Client: The target is ARAD1C33550p, with this sequence: MSTKDKVEQYIKEHKVFIASKSYCPFCKRAKDLLRSLDVEFFAIELDQIPDGAEIQDILEEITKQRTVPNIFINGVHVGGCDDLFKAHDSGKLKELLGQ

The starting nanobody is: QVQLQESGGGLVQAGGSLRLSCAASGGTSSLAAMAWFRQAPGKAREFAAGIAWNGSLTDYEDSVKGRFTISRDNAKNTMYLQMNSLKPEDTAVYYCAAPVILNLKASREEEGYDYWGKGTQVTVSS

A model of the two together, with the target as the first chain:
């Protein structure tokens, strides 16, 4: 299975998918928001896996965003930490989650 | 590859209604985001309405909000645009579009969409 196939599978098969880095404060902040809402998420820590750099390259290609956190909900690219908070504050996050 | 086919266009008097359909084929529904764009004579192609995921996320350009309703039938891989209270200003070629991945920030822009239909003409006479 190619790395591109893995990335597409992560996005397709998880209600909330986050490409993350374990040391990133914005990644922690995004995860903390989701936890506070009792929203489950699947995160991969790009700095801790052998193909993390390639995954980040693929995510940049398909989303035009290289930065982490890189957040997908039900297959929709939401963006980074600030984008997640904006979606939450506007009520859009609830819609994306199907709540 | 995903192929999109529009239908349902035609000539209608102002105040009338039309229902457009867009059938998707080629084996993938791109995680269920699709949109209608329209191109009026002499103008750029612009976003009209979009729908994402199981129908829970909809978006409308201001000039059509309240008059147009987007919907989809996931079992048929078909998106619909119900157009009511049509105005001469709604005259355009209407295009169905779908992305590989919907980027929320680019959801109203042509660049956010990867697959396009050939378009269907809607003409609203006064």

Consultant: Every structure and binding effect discussed here is a computational prediction, not a measurement.

Client: Numbering each chain sequentially, what happens with L31Q in the binder's CDR1, L57R in CDR2, and I101L and L104K in CDR3?

Consultant: This variant is predicted to weaken binding greatly. In the starting design, our baseline, binder I101 rests on target I11, while L104 lies against target V76 and forms a backbone hydrogen bond with H77. The variant cannot be placed reliably on the target. Putting charged lysine beside a hydrophobic valine may be costly, but any of the four substitutions could contribute.

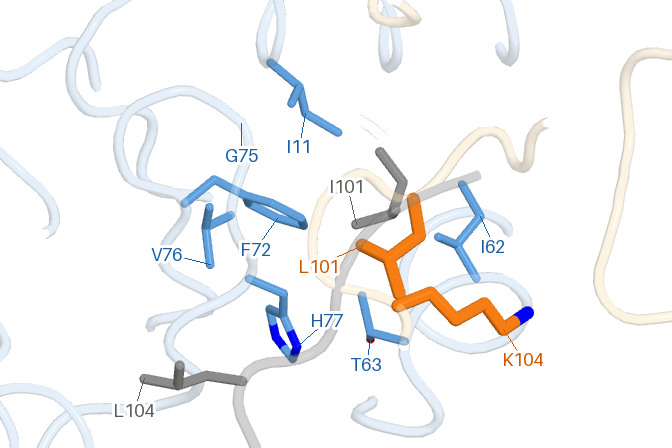
I101L and L104K near target I11, V76 and H77, with old side chains gray, new ones orange and target residues blue. These views use one predicted model apiece and draw its polar contacts as dashes; only those that persist from model to model count as bonds in the text.

Client: What about W53Q, S56R and L57R in CDR2, with N103T in CDR3?

Consultant: They come out far behind in the prediction. Binder W53 normally leans on target N74 and G98, and N103 hydrogen-bonds to target H77 and the backbone of T63. No dependable arrangement emerges afterward. Positions 56 and 57 lie near target E95, but offering arginines to that acid is evidently not enough in this combination.

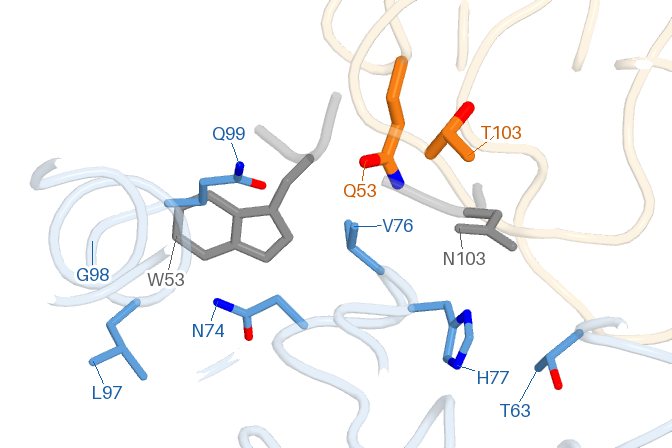
N103T and W53Q with target T63, N74, H77 and G98.

Client: And L31I with I101P, L102F and N103P?

Consultant: That set is expected to hurt badly. In the baseline, binder L102 and L104 both hydrogen-bond to target H77, backbone to backbone. Proline restricts backbone shape and lacks an amide hydrogen, so two in this stretch could disrupt the pairing. That is an inference, since the variant's placement is uncertain.

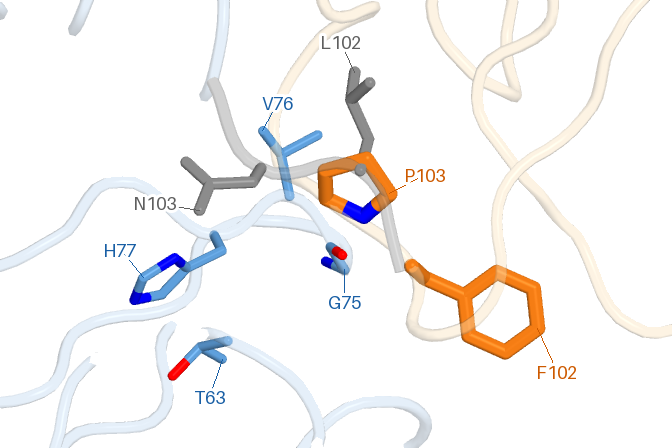
L102F and N103P, laid onto the earlier design's pose, near target T63, V76 and H77.

Client: How do L31I, W53R, I101F and the CDR3 substitution E111K fare?

Consultant: They are predicted to impair binding severely, leaving no trustworthy model of the complex. Binder L31 and E111 have no stable target contacts to lose. Suspicion therefore falls more on replacing W53's broad ring beside target N74, or enlarging I101 beside target I11, though neither is tested alone.

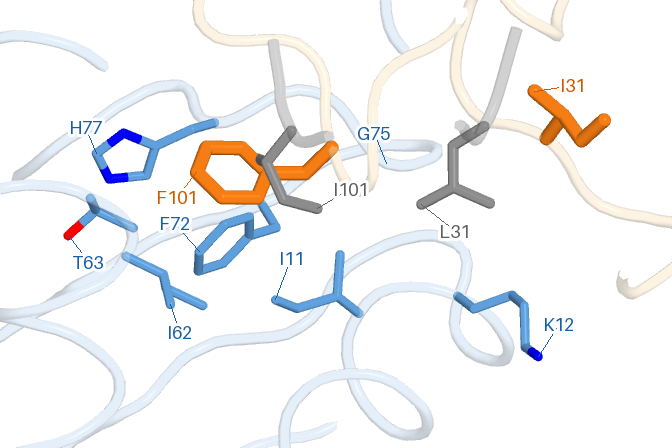
I101F and L31I with target I11, K12, I62 and F72.

Client: Suppose we combine L31V, L57A, L102F and L104K.

Consultant: Expected affinity drops sharply. Binder L102 and L104 both sit against target V76, and this variant enlarges one while charging the other. Alanine also shortens position 57, which only grazes the target helix carrying K92, E95 and L96. The new contacts cannot be read with confidence.

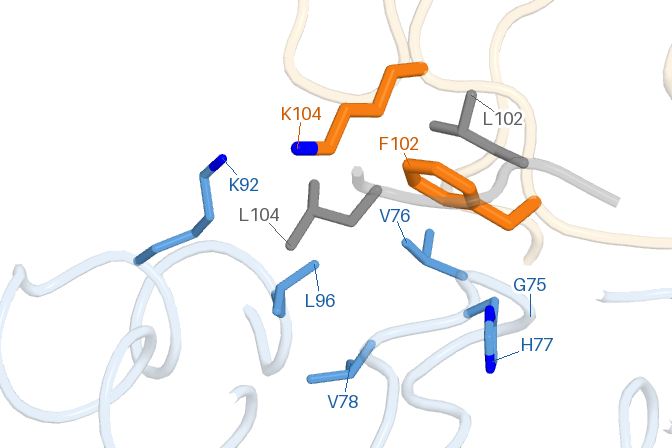
L102F and L104K beside target V76, H77, V78 and L96.

Client: What if only those two CDR3 leucines change, as L102V and L104F?

Consultant: The pair also falls far behind in the prediction, with no clear way to dock. Both side chains remain hydrophobic, so shape probably matters around target V76. Valine is shorter than leucine and branches nearer the backbone, while phenylalanine is larger and flat.

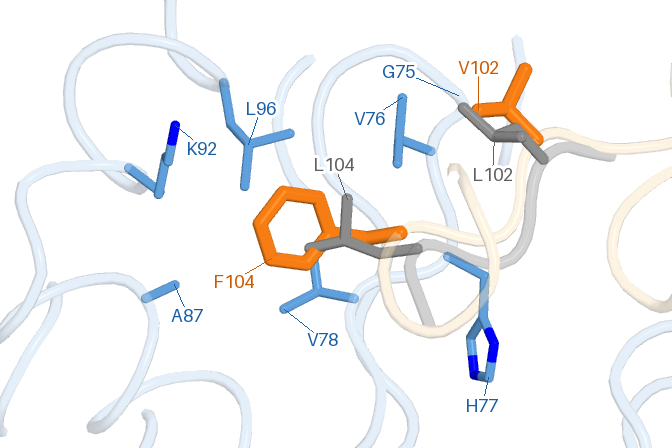
L104F and L102V near target V76, H77, V78 and L96.

Client: What do W53Y, I101L, L104Y and K105N do?

Consultant: They are expected to reduce affinity greatly. Binder K105, in CDR3, forms a salt bridge with target D83 that neutral asparagine cannot reproduce. Tyrosine at 104 also brings a bulky ring and a hydroxyl toward target V76. Either could be costly, but the modelled complex is too uncertain to tell.

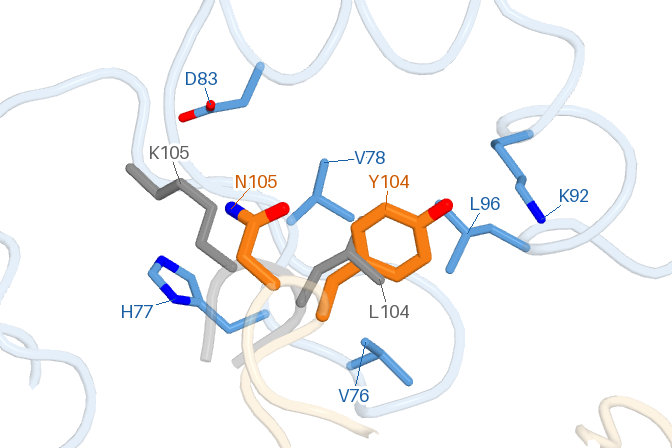
L104Y and K105N with target V76, H77 and D83.

Client: How about S56T, L57K, I101L and N103G?

Consultant: Predicted binding is much weaker, and the nanobody finds no settled position. Glycine removes the side chain through which binder N103 reaches target T63 and H77. It also adds flexibility between the two binder residues that pair with H77's backbone, which might loosen that stretch.

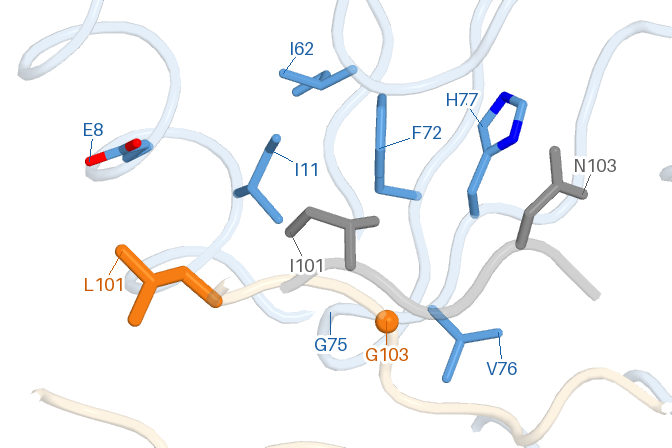
I101L and N103G, laid onto the earlier design's pose, near target I11, V76 and H77.

Client: And L57E with L104M?

Consultant: This is expected to hurt a great deal, so the starting design remains the baseline. Glutamate at binder 57 could be repelled by target E95, and methionine replaces the branched leucine on target V76 with a more flexible chain. Without a credible structure, both explanations stay tentative.

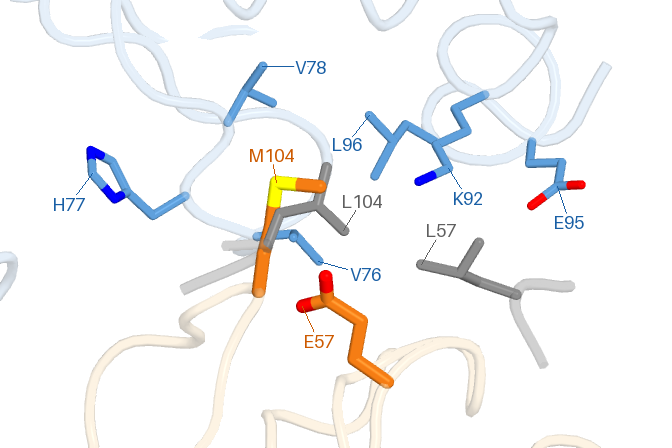
L104M and L57E near target V76, K92, E95 and L96.

Client: What comes of W53Y and N103S?

Consultant: Together they are predicted to strengthen binding, and both enter the baseline. Binder Y53 keeps the contact with target N74 but not G98. S103 only brushes target H77, giving up asparagine's hydrogen bonds, while binder L104 trades its contact with target V76 for one with K92. These changes, mostly losses, do not explain the gain.

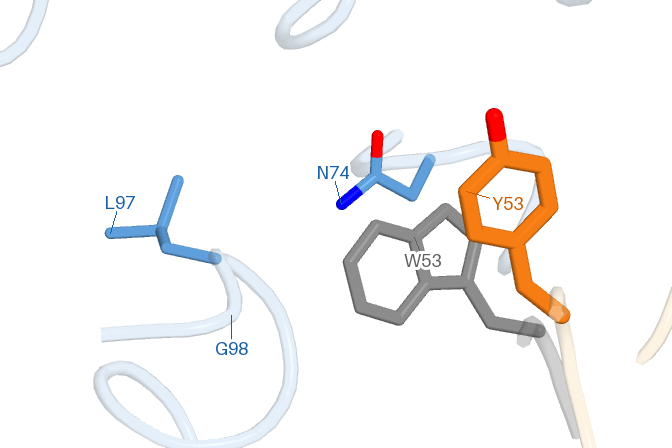
W53Y beside target N74, L97 and G98.

Client: From there, what about S56R with the reversal S103N?

Consultant: That variant comes out behind in the prediction, so the baseline stands. Binder N103 regains its hydrogen bond with target H77, and L104 returns to target V76. Position 56 has no lasting contact as either serine or arginine. Restored contacts thus need not mean better predicted binding, although the arginine could carry a cost they do not reveal.

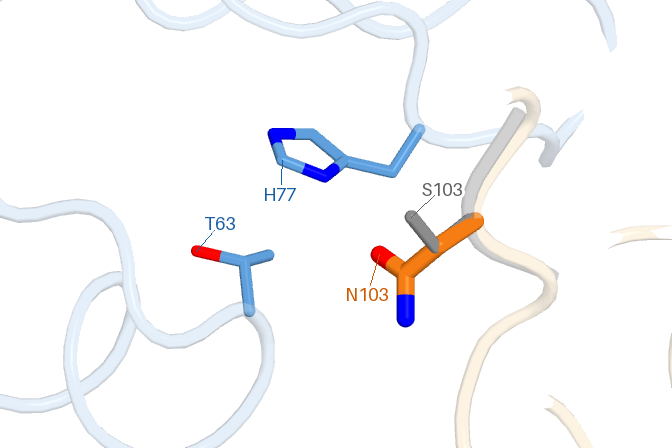
S103N with target T63 and H77.

Client: What happens with L57W, I101Y, S103Y and L104F?

Consultant: They are predicted to impair binding heavily. In this baseline, binder L57 rests on target E95, L104 nestles among target V78, K92 and L96, and I101 and S103 make only glancing contacts. Three new rings close together in CDR3 may crowd the approach to target H77, though no reliable structure shows it.

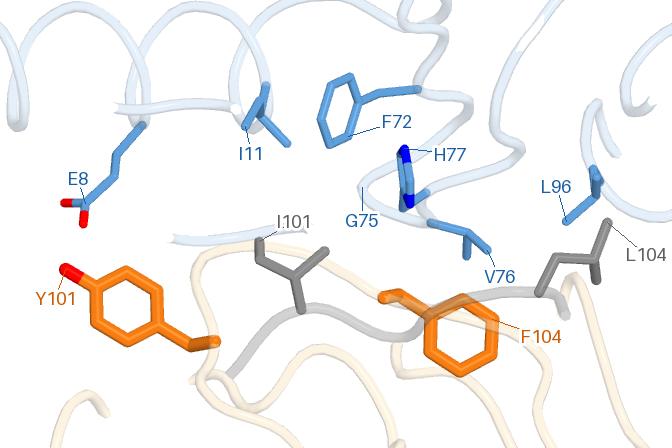
L104F and I101Y, laid onto the earlier design's pose, near target I11, F72, H77 and L96.

Client: And A33G in CDR1, with N54R, L57Y and L102F?

Consultant: This combination is expected to enhance affinity greatly, and it becomes the baseline. The nanobody shifts on the target. Where binder N54 had no steady partner, R54 reaches from CDR2 to hydrogen-bond with target N74 and the backbone of K12. Y57 spreads across target K92, E95 and L96, and both it and binder S56 bond to E95's backbone. F102 preserves leucine's contacts with target V76 and H77.

Binder 33 stays off the interface, but neighboring A32 now meets target G75. Meanwhile Y53 leaves target N74, and L104 leaves target V78 and K92. The firmer CDR2 attachment plausibly outweighs those losses, since a tyrosine ring can cover both leucine and the hydrocarbon stems of charged residues. Still, no single substitution can take the credit.

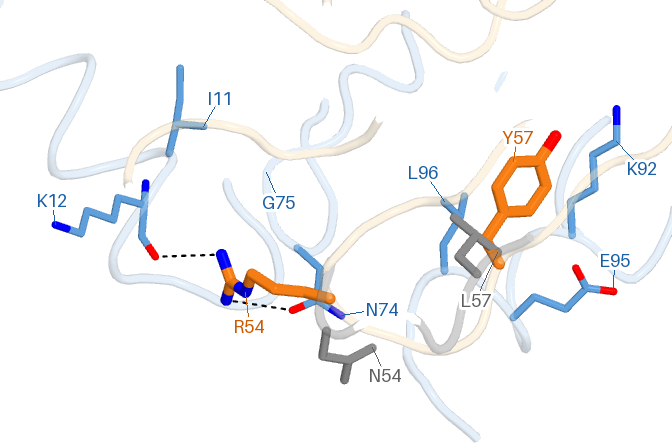
L57Y and N54R with target K12, N74, K92, E95 and L96.

Client: How do Y53W and S56N compare with that?

Consultant: They come out ahead in the prediction and are both kept. Binder N56 retains the backbone pairing with target E95 and, in place of serine's additional hydrogen bond, lies against E95 and G98. Neither ring at 53 touches the target consistently. Binder L104 recovers target V78, while K105 sits less snugly against target D83. Asparagine's fit at the helix end may be what helps, but an indirect effect of tryptophan is possible.

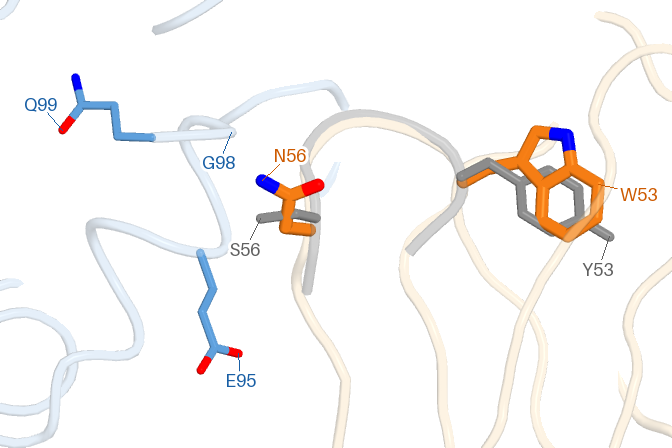
S56N and Y53W near target E95, G98 and Q99.

Client: What about S29M in CDR1 together with Y57V?

Consultant: The pair is predicted to weaken binding drastically, and the complex is no longer well defined. Binder S29 only skims target K12, whereas Y57 covers target K92, E95 and L96. Valine is probably too short to span that surface, making it the likelier cause.

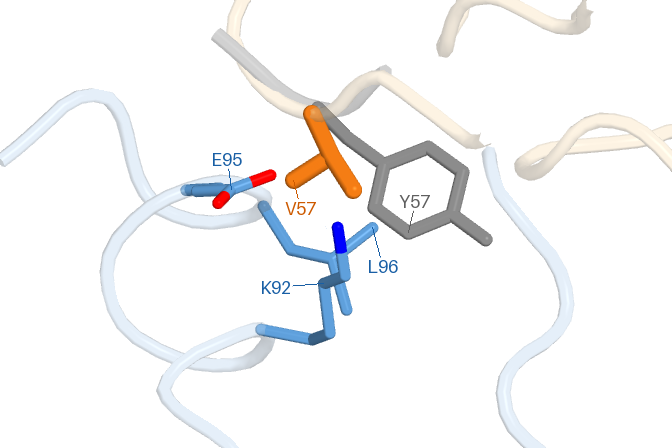
Y57V, laid onto the earlier design's pose, with target K92, E95 and L96.

Client: And S29W, G55H, N56H and Y57K?

Consultant: Expected affinity falls steeply. The nanobody moves, and binder W29, H55 and H56 find no stable partners. K57 forms a salt bridge with target E95, but tyrosine's broad contact and both backbone bonds to E95 disappear. Binder A32, R54 and L104 also lose packing, while K105 picks up target H77. One charge pair appears to be poor compensation for a closely fitted loop.

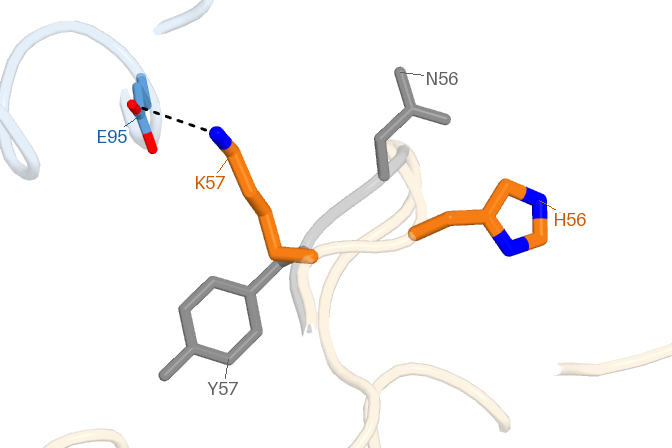
Y57K and N56H beside target E95, with the old binder laid onto the new pose.

Client: What do R54S and L104F give?

Consultant: They land far behind the baseline in the prediction. Binder S54 loses arginine's hydrogen bond to target N74 and scarcely reaches it. F104 keeps leucine's contacts and adds target K92, yet binder N56 and Y57 lose their backbone bonds to target E95, and A32 leaves target G75. Either the missing arginine or the larger ring could be unseating CDR2.

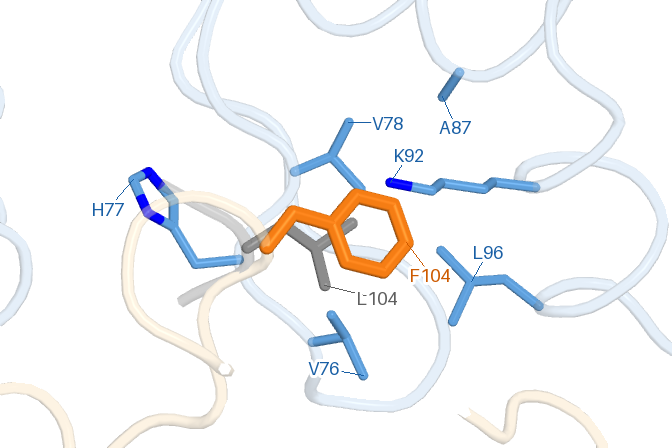
L104F among target V76, H77, V78, K92 and L96.

Client: Which design is best overall?

Consultant: The baseline reached with Y53W and S56N, which is predicted to bind far better than the start and has a confidently modelled interface. It carries A33G, N54R, S56N, L57Y, L102F and N103S, with the original W53 restored. Its sequence is: QVQLQESGGGLVQAGGSLRLSCAASGGTSSLAGMAWFRQAPGKAREFAAGIAWRGNYTDYEDSVKGRFTISRDNAKNTMYLQMNSLKPEDTAVYYCAAPVIFSLKASREEEGYDYWGKGTQVTVSS

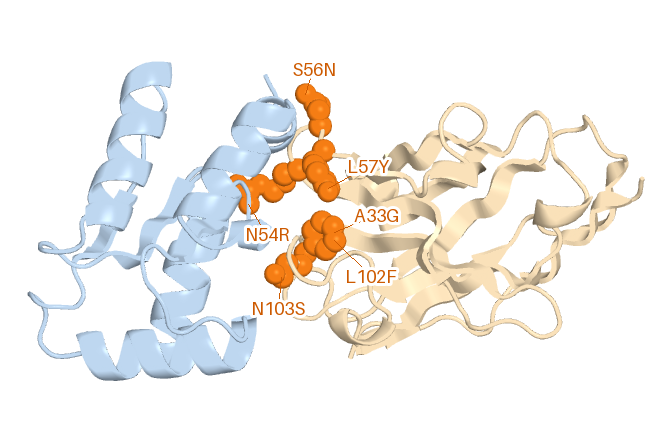
The whole final complex, with the target pale blue, the binder pale orange and side chains that differ from the start as orange spheres.

Client: So what does this target want from a binder?

Consultant: The predictions favor two backbone attachments, each supported by side chains. In CDR3, binder 102 and 104 pair with target H77 and present hydrophobic groups: phenylalanine or leucine at 102 against target V76, and leucine at 104 against V76, V78 and L96. Around them, the favored design has I101 on target I62, a small polar serine at 103 bonding to H77, and a positive K105 opposite target D83.

In CDR2, binder N56 and Y57 pair with the backbone of target E95, with the tyrosine lying along the helix and T58's backbone bonding to target K92. A long hydrogen-bond donor, R54, reaches target N74, while A32 in CDR1 rests on target G75.

The predictions disfavor variants that replace L104, shorten R54, exchange Y57 for a small or charged residue, or put prolines, glycine or several new rings into positions 101 to 104. Because the substitutions always come in groups, each of these preferences is an inference from combinations.